Designing a nanobody against a clostridial DUF1659 protein

The target, a DUF1659 domain-containing protein from Clostridium: MANSTISKSLLSLKVIVGKDEKGKDKFKKVRIGFLEDGADDSKIYEVSKEIEKFLSYPLGEIVKENTYSIEK

The starting nanobody, numbered sequentially along its chain: EVQLVESGGGVVQPGGSLRLSCAASGSISGLRITAWYRQAPGKQRELVALISSSGVSSSADSVKGRFTISRVNAKDTVYLQMNSLRPEDTALYYCYMLLLGRYGSSAYWGQGTLVTVSS

Modelled complex:
Amino acid sequence: MANSTISKSLLSLKVIVGKDEKGKDKFKKVRIGFLEDGADDSKIYEVSKEIEKFLSYPLGEIVKENTYSIEK
Amino acid sequence: EVQLVESGGGVVQPGGSLRLSCAASGSISGLRITAWYRQAPGKQRELVALISSSGVSSSADSVKGRFTISRVNAKDTVYLQMNSLRPEDTALYYCYMLLLGRYGSSAYWGQGTLVTVSS
């Protein structure tokens, strides 16, 4: 029986860099770094808002990208 | 607990270069954002540049093209290469680290290193 386990979690921020011809937001995804195992989502949100203060663009979306290992 | 030690400040003529170092020691794990701030006399502390643990970097418009932040992945050391220095770059430069670990976030400041640009 195979199982999946998280091997790493990447924090990325999608920032709003402008508008397209139809007036919709354009995004750029900025990789920030890898999260510790078990990092709490409310703390990730708080840190992302602190990082937003240093960015040239407003924060649109906070993204956690998980990579899984599949093992028997 | 993390300790930050800055070095590399000094006196330089306009147009000159300096490289600042921020060495971090202590127990460091998790997501790291390292930044350089500066504070000139009578001014508020301002962000100069930052770099993430993945190597993503950003710099203030006032120093863009002149200052470069970098890190050595095998060490917890972050550099600020300052080129084409101007008198308005004169300030006390601080290293700052925001660390997100398993149990929460912490912020750390160094003591600062003085940069003076004068003719």
């Amino acid at each position: 029986m195979a199982n999946s386990t998280i091997s790493k979690s990447l924090l990325s921020l999608k920032v709003i860099v402008g508008k397209d011809e139809k007036g919709k937001d354009k995004f750029k995804k900025v990789r920030i770094g890898f999260l510790e195992d078990g990092a709490d989502d409310s703390k990730i949100y708080e840190v992302s808002k602190e990082i937003e203060k240093f960015l040239s663009y407003p924060l649109g979306e906070i993204v956690k990208e998980n990579t899984y290992s599949i093992e028997k | 607990e993390v300790q930050l030690v800055e070095s590399g400040g000094g006196v330089v003529q306009p147009g000159g270069s300096l490289r600042l170092s921020c060495a971090a020691s202590g127990s460091i794990s998790g997501l790291r954002i390292t930044a350089w701030y500066r504070q000139a006399p009578g001014k508020q502390r301002e962000l100069v540049a930052l770099i993430s643990s993945s190597g993503v970097s950003s710099s203030a418009d006032s120093v863009k093209g002149r200052f470069t932040i970098s890190r050595v992945n095998a060490k917890d050391t972050v550099y600020l290469q300052m080129n084409s220095l101007r008198p308005e770059d004169t300030a006390l430069y601080y290293c700052y680290m925001l660390l997100l670990g398993r149990y929460g976030s912490s912020a750390y400041w160094g003591q600062g290193t003085l940069v003076t640009v004068s003719s």

All structures and binding effects described here are predicted by computation, not measured.

Problem: What happens when the binder takes L31V in CDR1 and R102N in CDR3?

Solution: The pair is predicted to impair binding. In the parent, the best design so far, Leu31 rests against target Ile32 and Gly33, and Arg102 hydrogen-bonds to the backbone of target Asp37. The mutant cannot be placed reliably, but both shorter side chains may fall short of their partners.

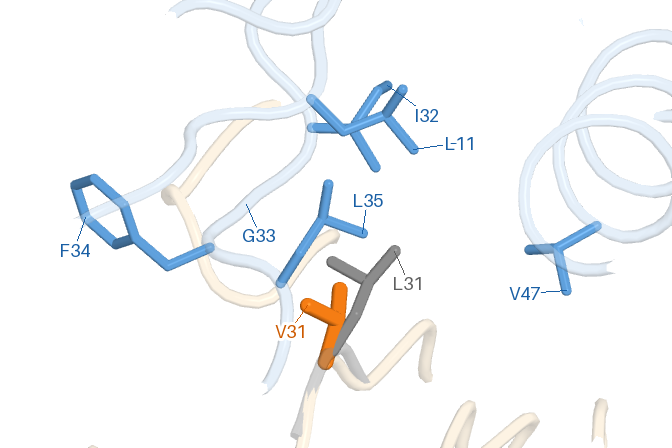
L31V overlaid on the parent's pose near target Ile32 and Gly33, with the old side chain gray, the new orange and the target blue. Dashes in these pictures mark polar contacts in a single prediction; the text counts only contacts that most of the models share.

Problem: How do L50E, S54F and G104E fare together?

Solution: They rank far lower, with no dependable binding geometry. Binder Leu50 lies against target Phe54, a poor neighbor for a charge. Binder Ser54 hydrogen-bonds to the target backbone at Arg31 and Ile32, which a phenyl ring cannot do. Gly104 only grazes target Lys43.

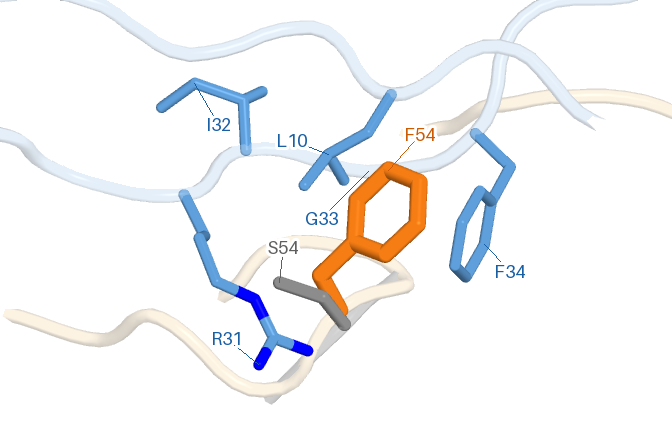
S54F overlaid on the parent's pose beside target Arg31 to Phe34.

Problem: What do S52L and R102K do?

Solution: They are predicted to improve binding, and this mutant becomes the parent. Leu52 gives up serine's hydrogen bond but stays against target Ile32, a natural hydrophobic partner. Lys102 trades the bond to target Asp37 for packing on Gly38 and a main-chain bond with Asp40. Binder Ser53 gains a backbone bond with target Ile32 as Ser54 loses its bond there, and binder Leu31 reaches target Leu11. Neither replacement can take sole credit.

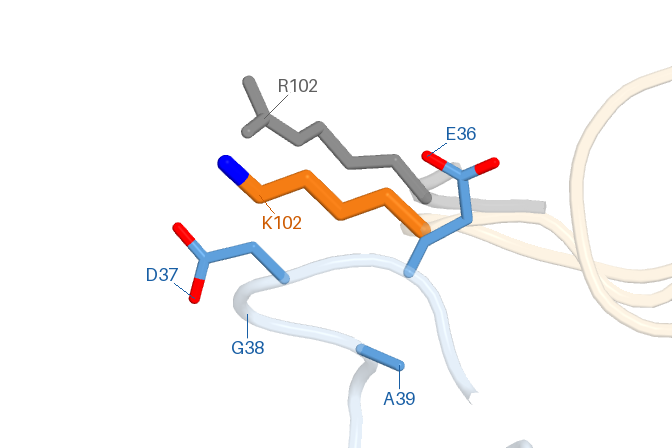
R102K beside target Glu36 to Ala39.

Problem: Where does a mutant with L31D, Y96P and K102I stand?

Solution: It ranks far lower, and its position on the target is uncertain. Aspartate would put a charge where Leu31 meets target Leu11 and Ile32. Proline could distort the strand at binder position 96, and isoleucine may fit poorly by target Gly38 and Asp40.

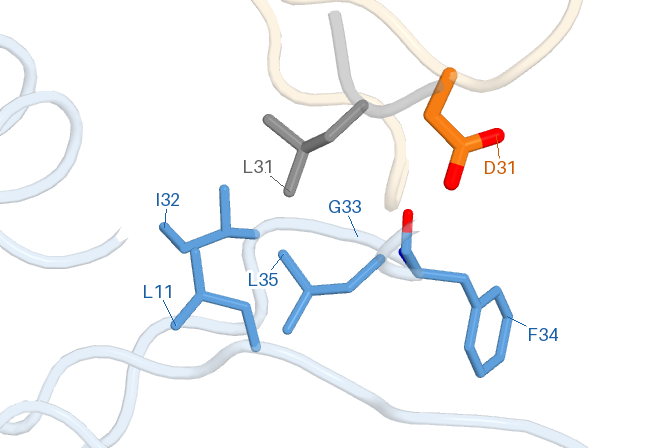
L31D overlaid on the parent's pose near target Leu11, Ile32 and Leu35.

Problem: What follows from L50K and S53M in CDR2?

Solution: The pair is expected to hurt. Lysine, like glutamate earlier, brings a charge to target Phe54, while methionine adds bulk where Ser53 pairs with the backbone of target Ile32. Without a trustworthy model of the complex, both explanations are tentative.

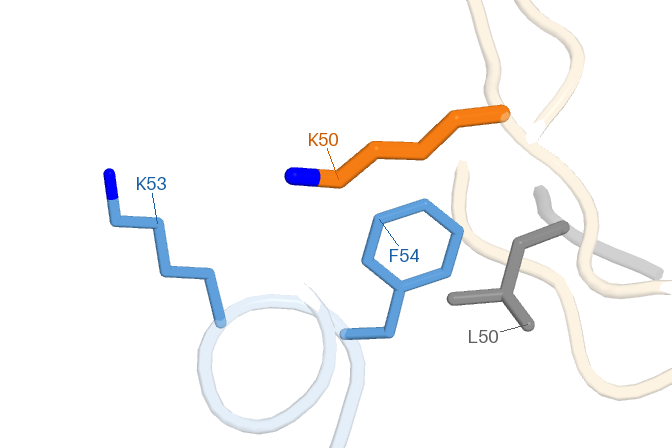
L50K near target Lys53 and Phe54.

Problem: And L100V with G104D in CDR3?

Solution: This mutant ranks lower. Leu100 spans Lys43, Ile44 and Val47 on a target helix, whereas the shorter valine retains only Val47. Asp104 hardly touches target Lys43, so the opposite charges seem to offer little. Lost packing is the likelier cause, although binder Ser54 regains its bond to target Ile32.

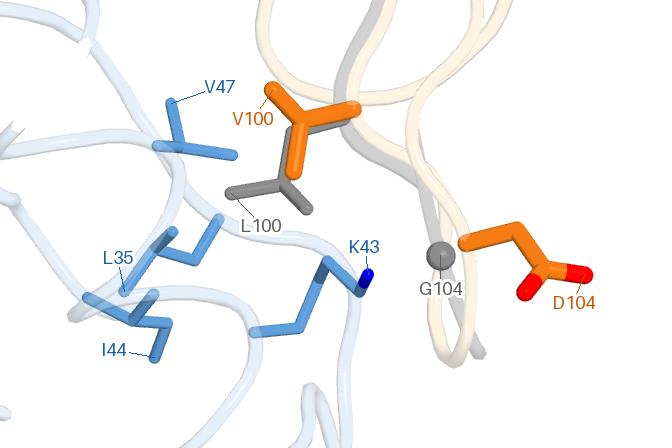
L100V and G104D with target Lys43, Ile44 and Val47.

Problem: How does the binder respond to S53R, V56I and Y103L?

Solution: The set is predicted to be very harmful, and no clear binding mode emerges. Binder Val56 and Tyr103 only skim the target. Suspicion therefore falls on the long arginine, which might disturb the backbone pairing with target Ile32.

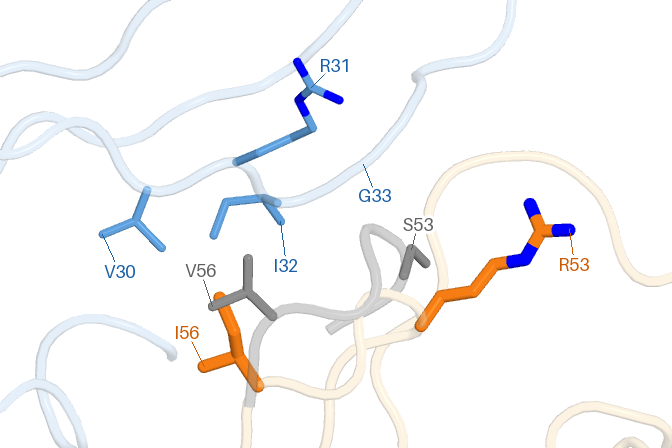
V56I and S53R beside target Val30 to Gly33.

Problem: What is the effect of L52Q with K102H?

Solution: Binding is predicted to suffer greatly. Glutamine puts a polar amide where leucine covers target Ile32, and histidine puts a ring where flexible lysine lies over target Gly38. The complex is too uncertain to show which matters more.

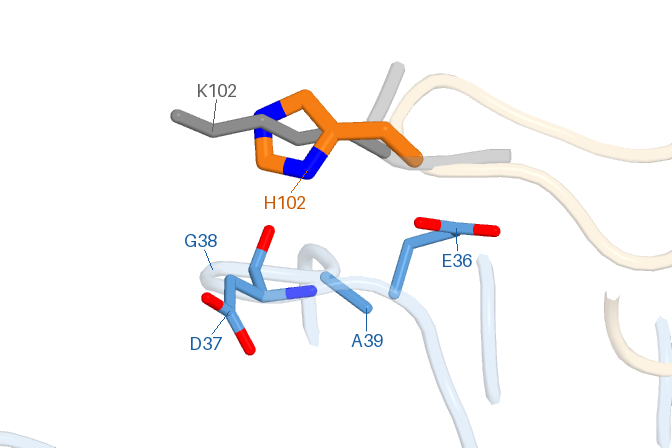
K102H beside target Glu36 to Ala39.

Problem: What comes of S53D and S58K in CDR2?

Solution: They are expected to help, and both pass into the new parent. Asp53 keeps the main-chain bond with target Ile32, packs against Gly33 and hydrogen-bonds to the backbone of Phe34. Binder Ser58 has no lasting contact, but the longer lysine bonds to target Ser56 and the backbone of Phe54. Either or both may supply the gain.

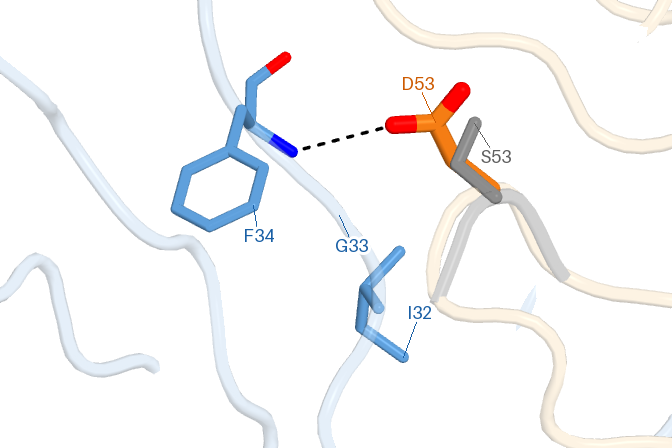
S53D with target Ile32, Gly33 and Phe34.

Problem: How do D53V and G104P compare with this parent?

Solution: They rank far lower and yield no reliable placement. Valine's side chain cannot reproduce aspartate's hydrogen bond to target Phe34. Proline, at a position that merely brushes target Lys43, may force CDR3 into another shape.

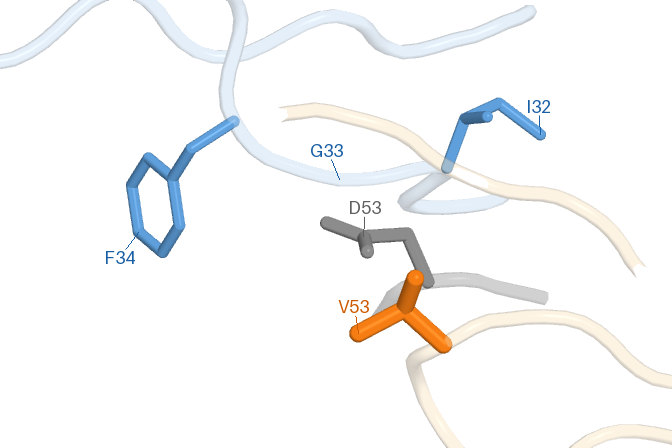
D53V with target Ile32, Gly33 and Phe34.

Problem: What about G30A in CDR1 and Y103F in CDR3?

Solution: These replacements are predicted to impair binding. The backbone of binder Gly30 hydrogen-bonds to target Glu36, which Ala30 scarcely touches, and binder Asp53 slips off target Gly33. Position 103 stays peripheral, so glycine's conformational freedom may be what is missed.

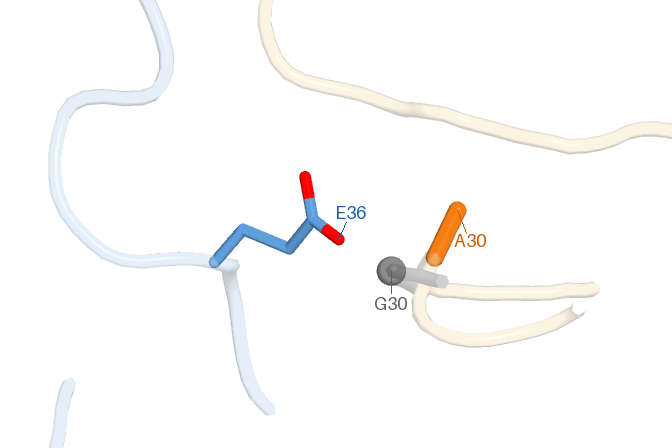
G30A beside target Glu36.

Problem: Where do L52T and K58S leave the design?

Solution: It ranks far lower. Thr52 still meets target Ile32, though with less hydrophobic surface to offer, and Ser58 loses lysine's bonds to target Phe54 and Ser56. Binder Ser29 and Asp53 also lose their respective contacts with target Glu36 and Gly33. The result fits a need for reach at position 58, without isolating it.

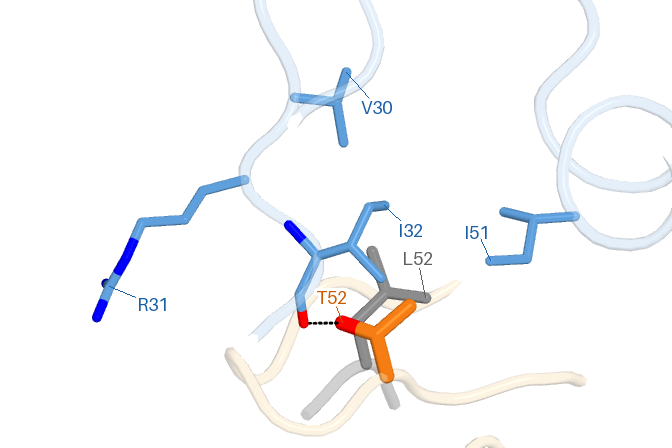
L52T among target Val30, Arg31, Ile32 and Ile51.

Problem: What do V56F, Y103N and G104N do together?

Solution: They are predicted to be harmless but no help, so the parent stays. The larger Phe56 settles against target Val30 and Leu55, and binder Leu98 gains target Val47, while both asparagines remain at the fringe. Losing the contacts of binder Ser29 with target Glu36 and binder Asp53 with target Gly33 may offset these gains.

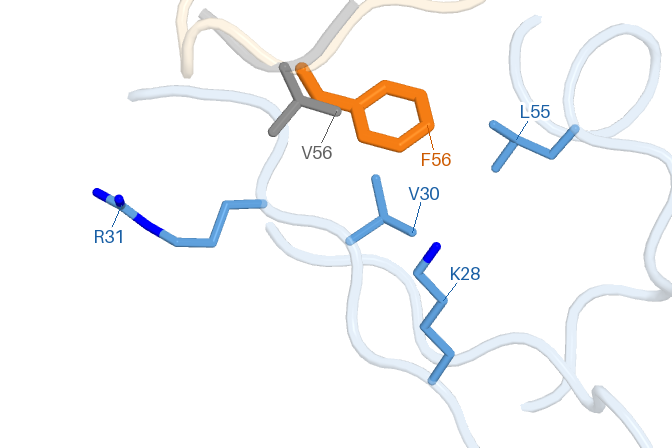
V56F near target Val30 and Leu55.

Problem: How does CDR3 take G101R and K102R?

Solution: The mutant ranks about level with the parent and is not kept. Arg102 engages target Glu36 and Asp37 as well as Gly38 and Asp40, and binder Leu100 picks up target Leu35. Arg101 makes only glancing contact, and binder Ser29 loses its bond to target Glu36. Extra contacts evidently need not raise a design's rank.

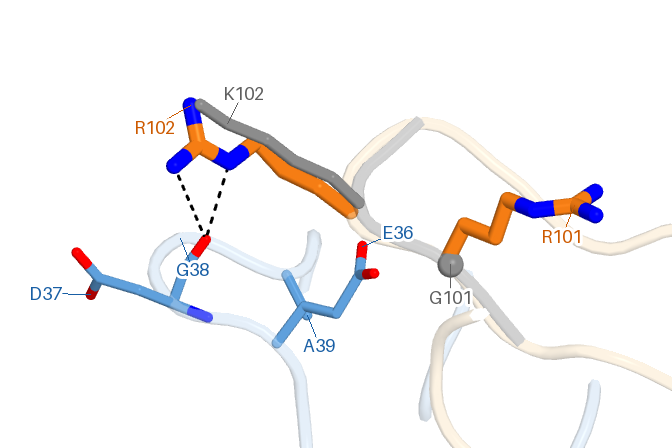
G101R and K102R beside target Glu36 to Ala39.

Problem: What results from D53N, Y96I and L100W?

Solution: The combination is expected to hurt badly, and its binding mode is unresolved. Tryptophan may be too large for leucine's place against target Lys43, Ile44 and Val47. Asparagine also removes the charge beside the backbone of target Phe34, and isoleucine replaces a tyrosine that lightly touches target Phe54.

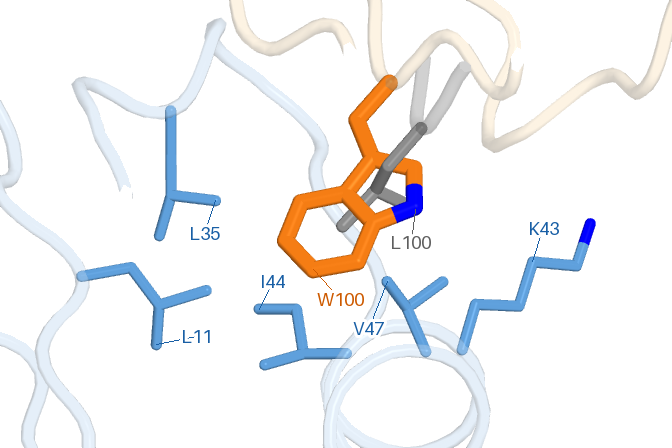
L100W among target Leu35, Lys43, Ile44 and Val47.

Problem: How do S54N and Y96V fare?

Solution: They rank far lower, with no convincing arrangement on the target. Binder Ser54 sits close against target Arg31 and Ile32, where asparagine may be cramped. Tyr96 contributes little direct contact, but it could support the binder's own structure.

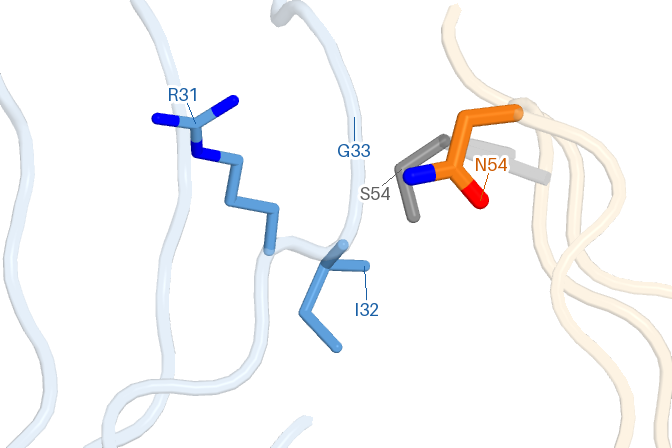
S54N beside target Arg31, Ile32 and Gly33.

Problem: And if Y96V comes with S54W and G101Q?

Solution: A large loss of binding is predicted. Trp54 spreads over target Leu10, Arg31, Gly33 and Phe34 but forfeits serine's hydrogen bonds, including the main-chain pairing with Ile32. Val96 drops its faint contact, and Gln101 remains marginal. Bulk at binder position 54 may pry the backbones apart, though Y96V could account for the decline too.

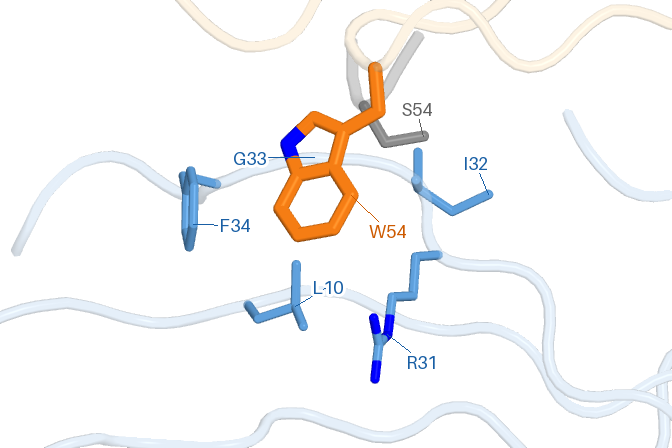
S54W with target Leu10 and Arg31 to Phe34.

Problem: What happens with L31W and L50W?

Solution: The pair is predicted to be severely harmful. Binder Leu31 nestles among target Leu11 and Ile32 to Leu35, while Leu50 meets target Phe54. The mutant has no dependable fit, which suggests that at least one site cannot hold so large a ring, hydrophobic though it is.

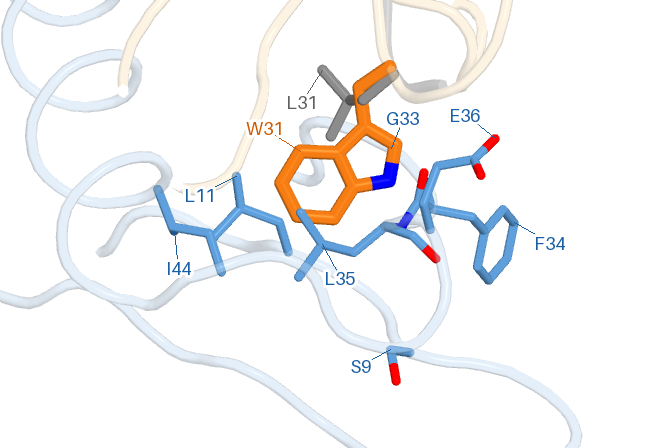
L31W overlaid on the parent's pose near target Leu11, Phe34 and Leu35.

Problem: What do S54A, S57T and G101R do?

Solution: They are predicted to improve binding, and all are kept. Ala54 loses serine's bond to the backbone of target Arg31 but retains its packing and the main-chain bond with Ile32, suggesting that smallness matters more than the hydroxyl. Thr57 makes no lasting contact, and Arg101 only brushes target Glu36 and Ala39. Binder Leu100 gains target Leu35, and the backbone of binder Lys102 bonds to target Glu36 as binder Ser29 lets go. The contacts do not single out a cause.

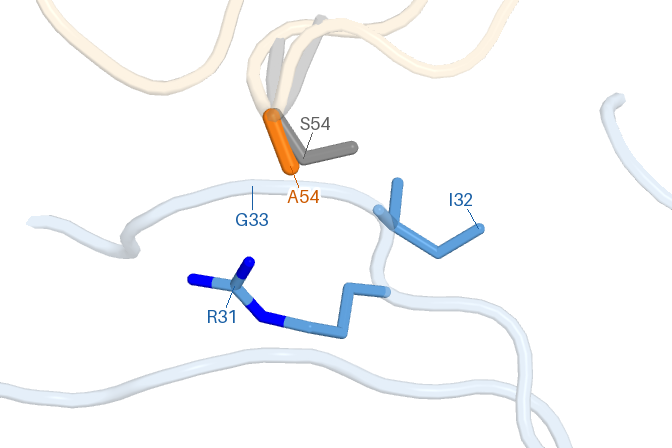
S54A beside target Arg31, Ile32 and Gly33.

This last mutant is the best overall, carrying S52L, S53D, S54A, S57T, S58K, G101R and R102K. It ranks far above the start, with moderate confidence in its predicted interface.

Its sequence: EVQLVESGGGVVQPGGSLRLSCAASGSISGLRITAWYRQAPGKQRELVALILDAGVTKSADSVKGRFTISRVNAKDTVYLQMNSLRPEDTALYYCYMLLLRKYGSSAYWGQGTLVTVSS

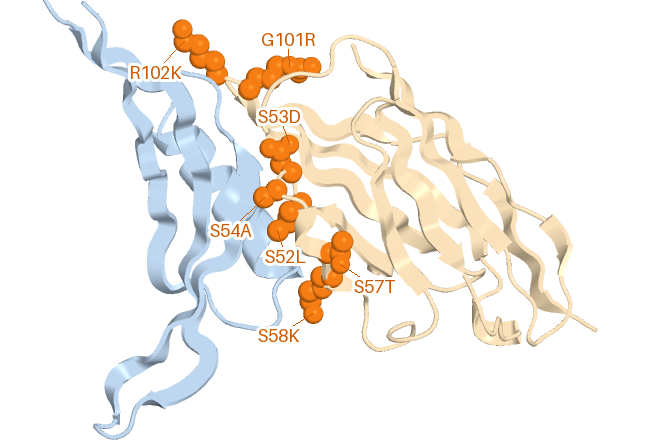
The final complex, with the target pale blue, the binder pale orange and side chains that differ from the start as orange spheres.

What does this target want? The predictions favor a binder that pairs its backbone with the target strand at Ile32, using aspartate at position 53 and a small residue at 54. They favor leucine at binder positions 31 and 52 against that strand, at 50 against target Phe54, and at 100 against target Leu35, Lys43, Ile44 and Val47. Binder Ile33 and Leu47, never varied, add packing on target Ile51 and Phe54, respectively. Long, basic side chains suit the edges: Lys58 reaches target Ser56, and lysine or arginine at 102 lies along the acidic target loop from Glu36 to Asp40.

Since replacements always come in groups, the cautions are inferences. The predictions disfavor charging, shortening or greatly enlarging the leucines at 31, 50, 52 and 100, adding bulk at 53 or 54, and replacing binder Gly30 or Tyr96.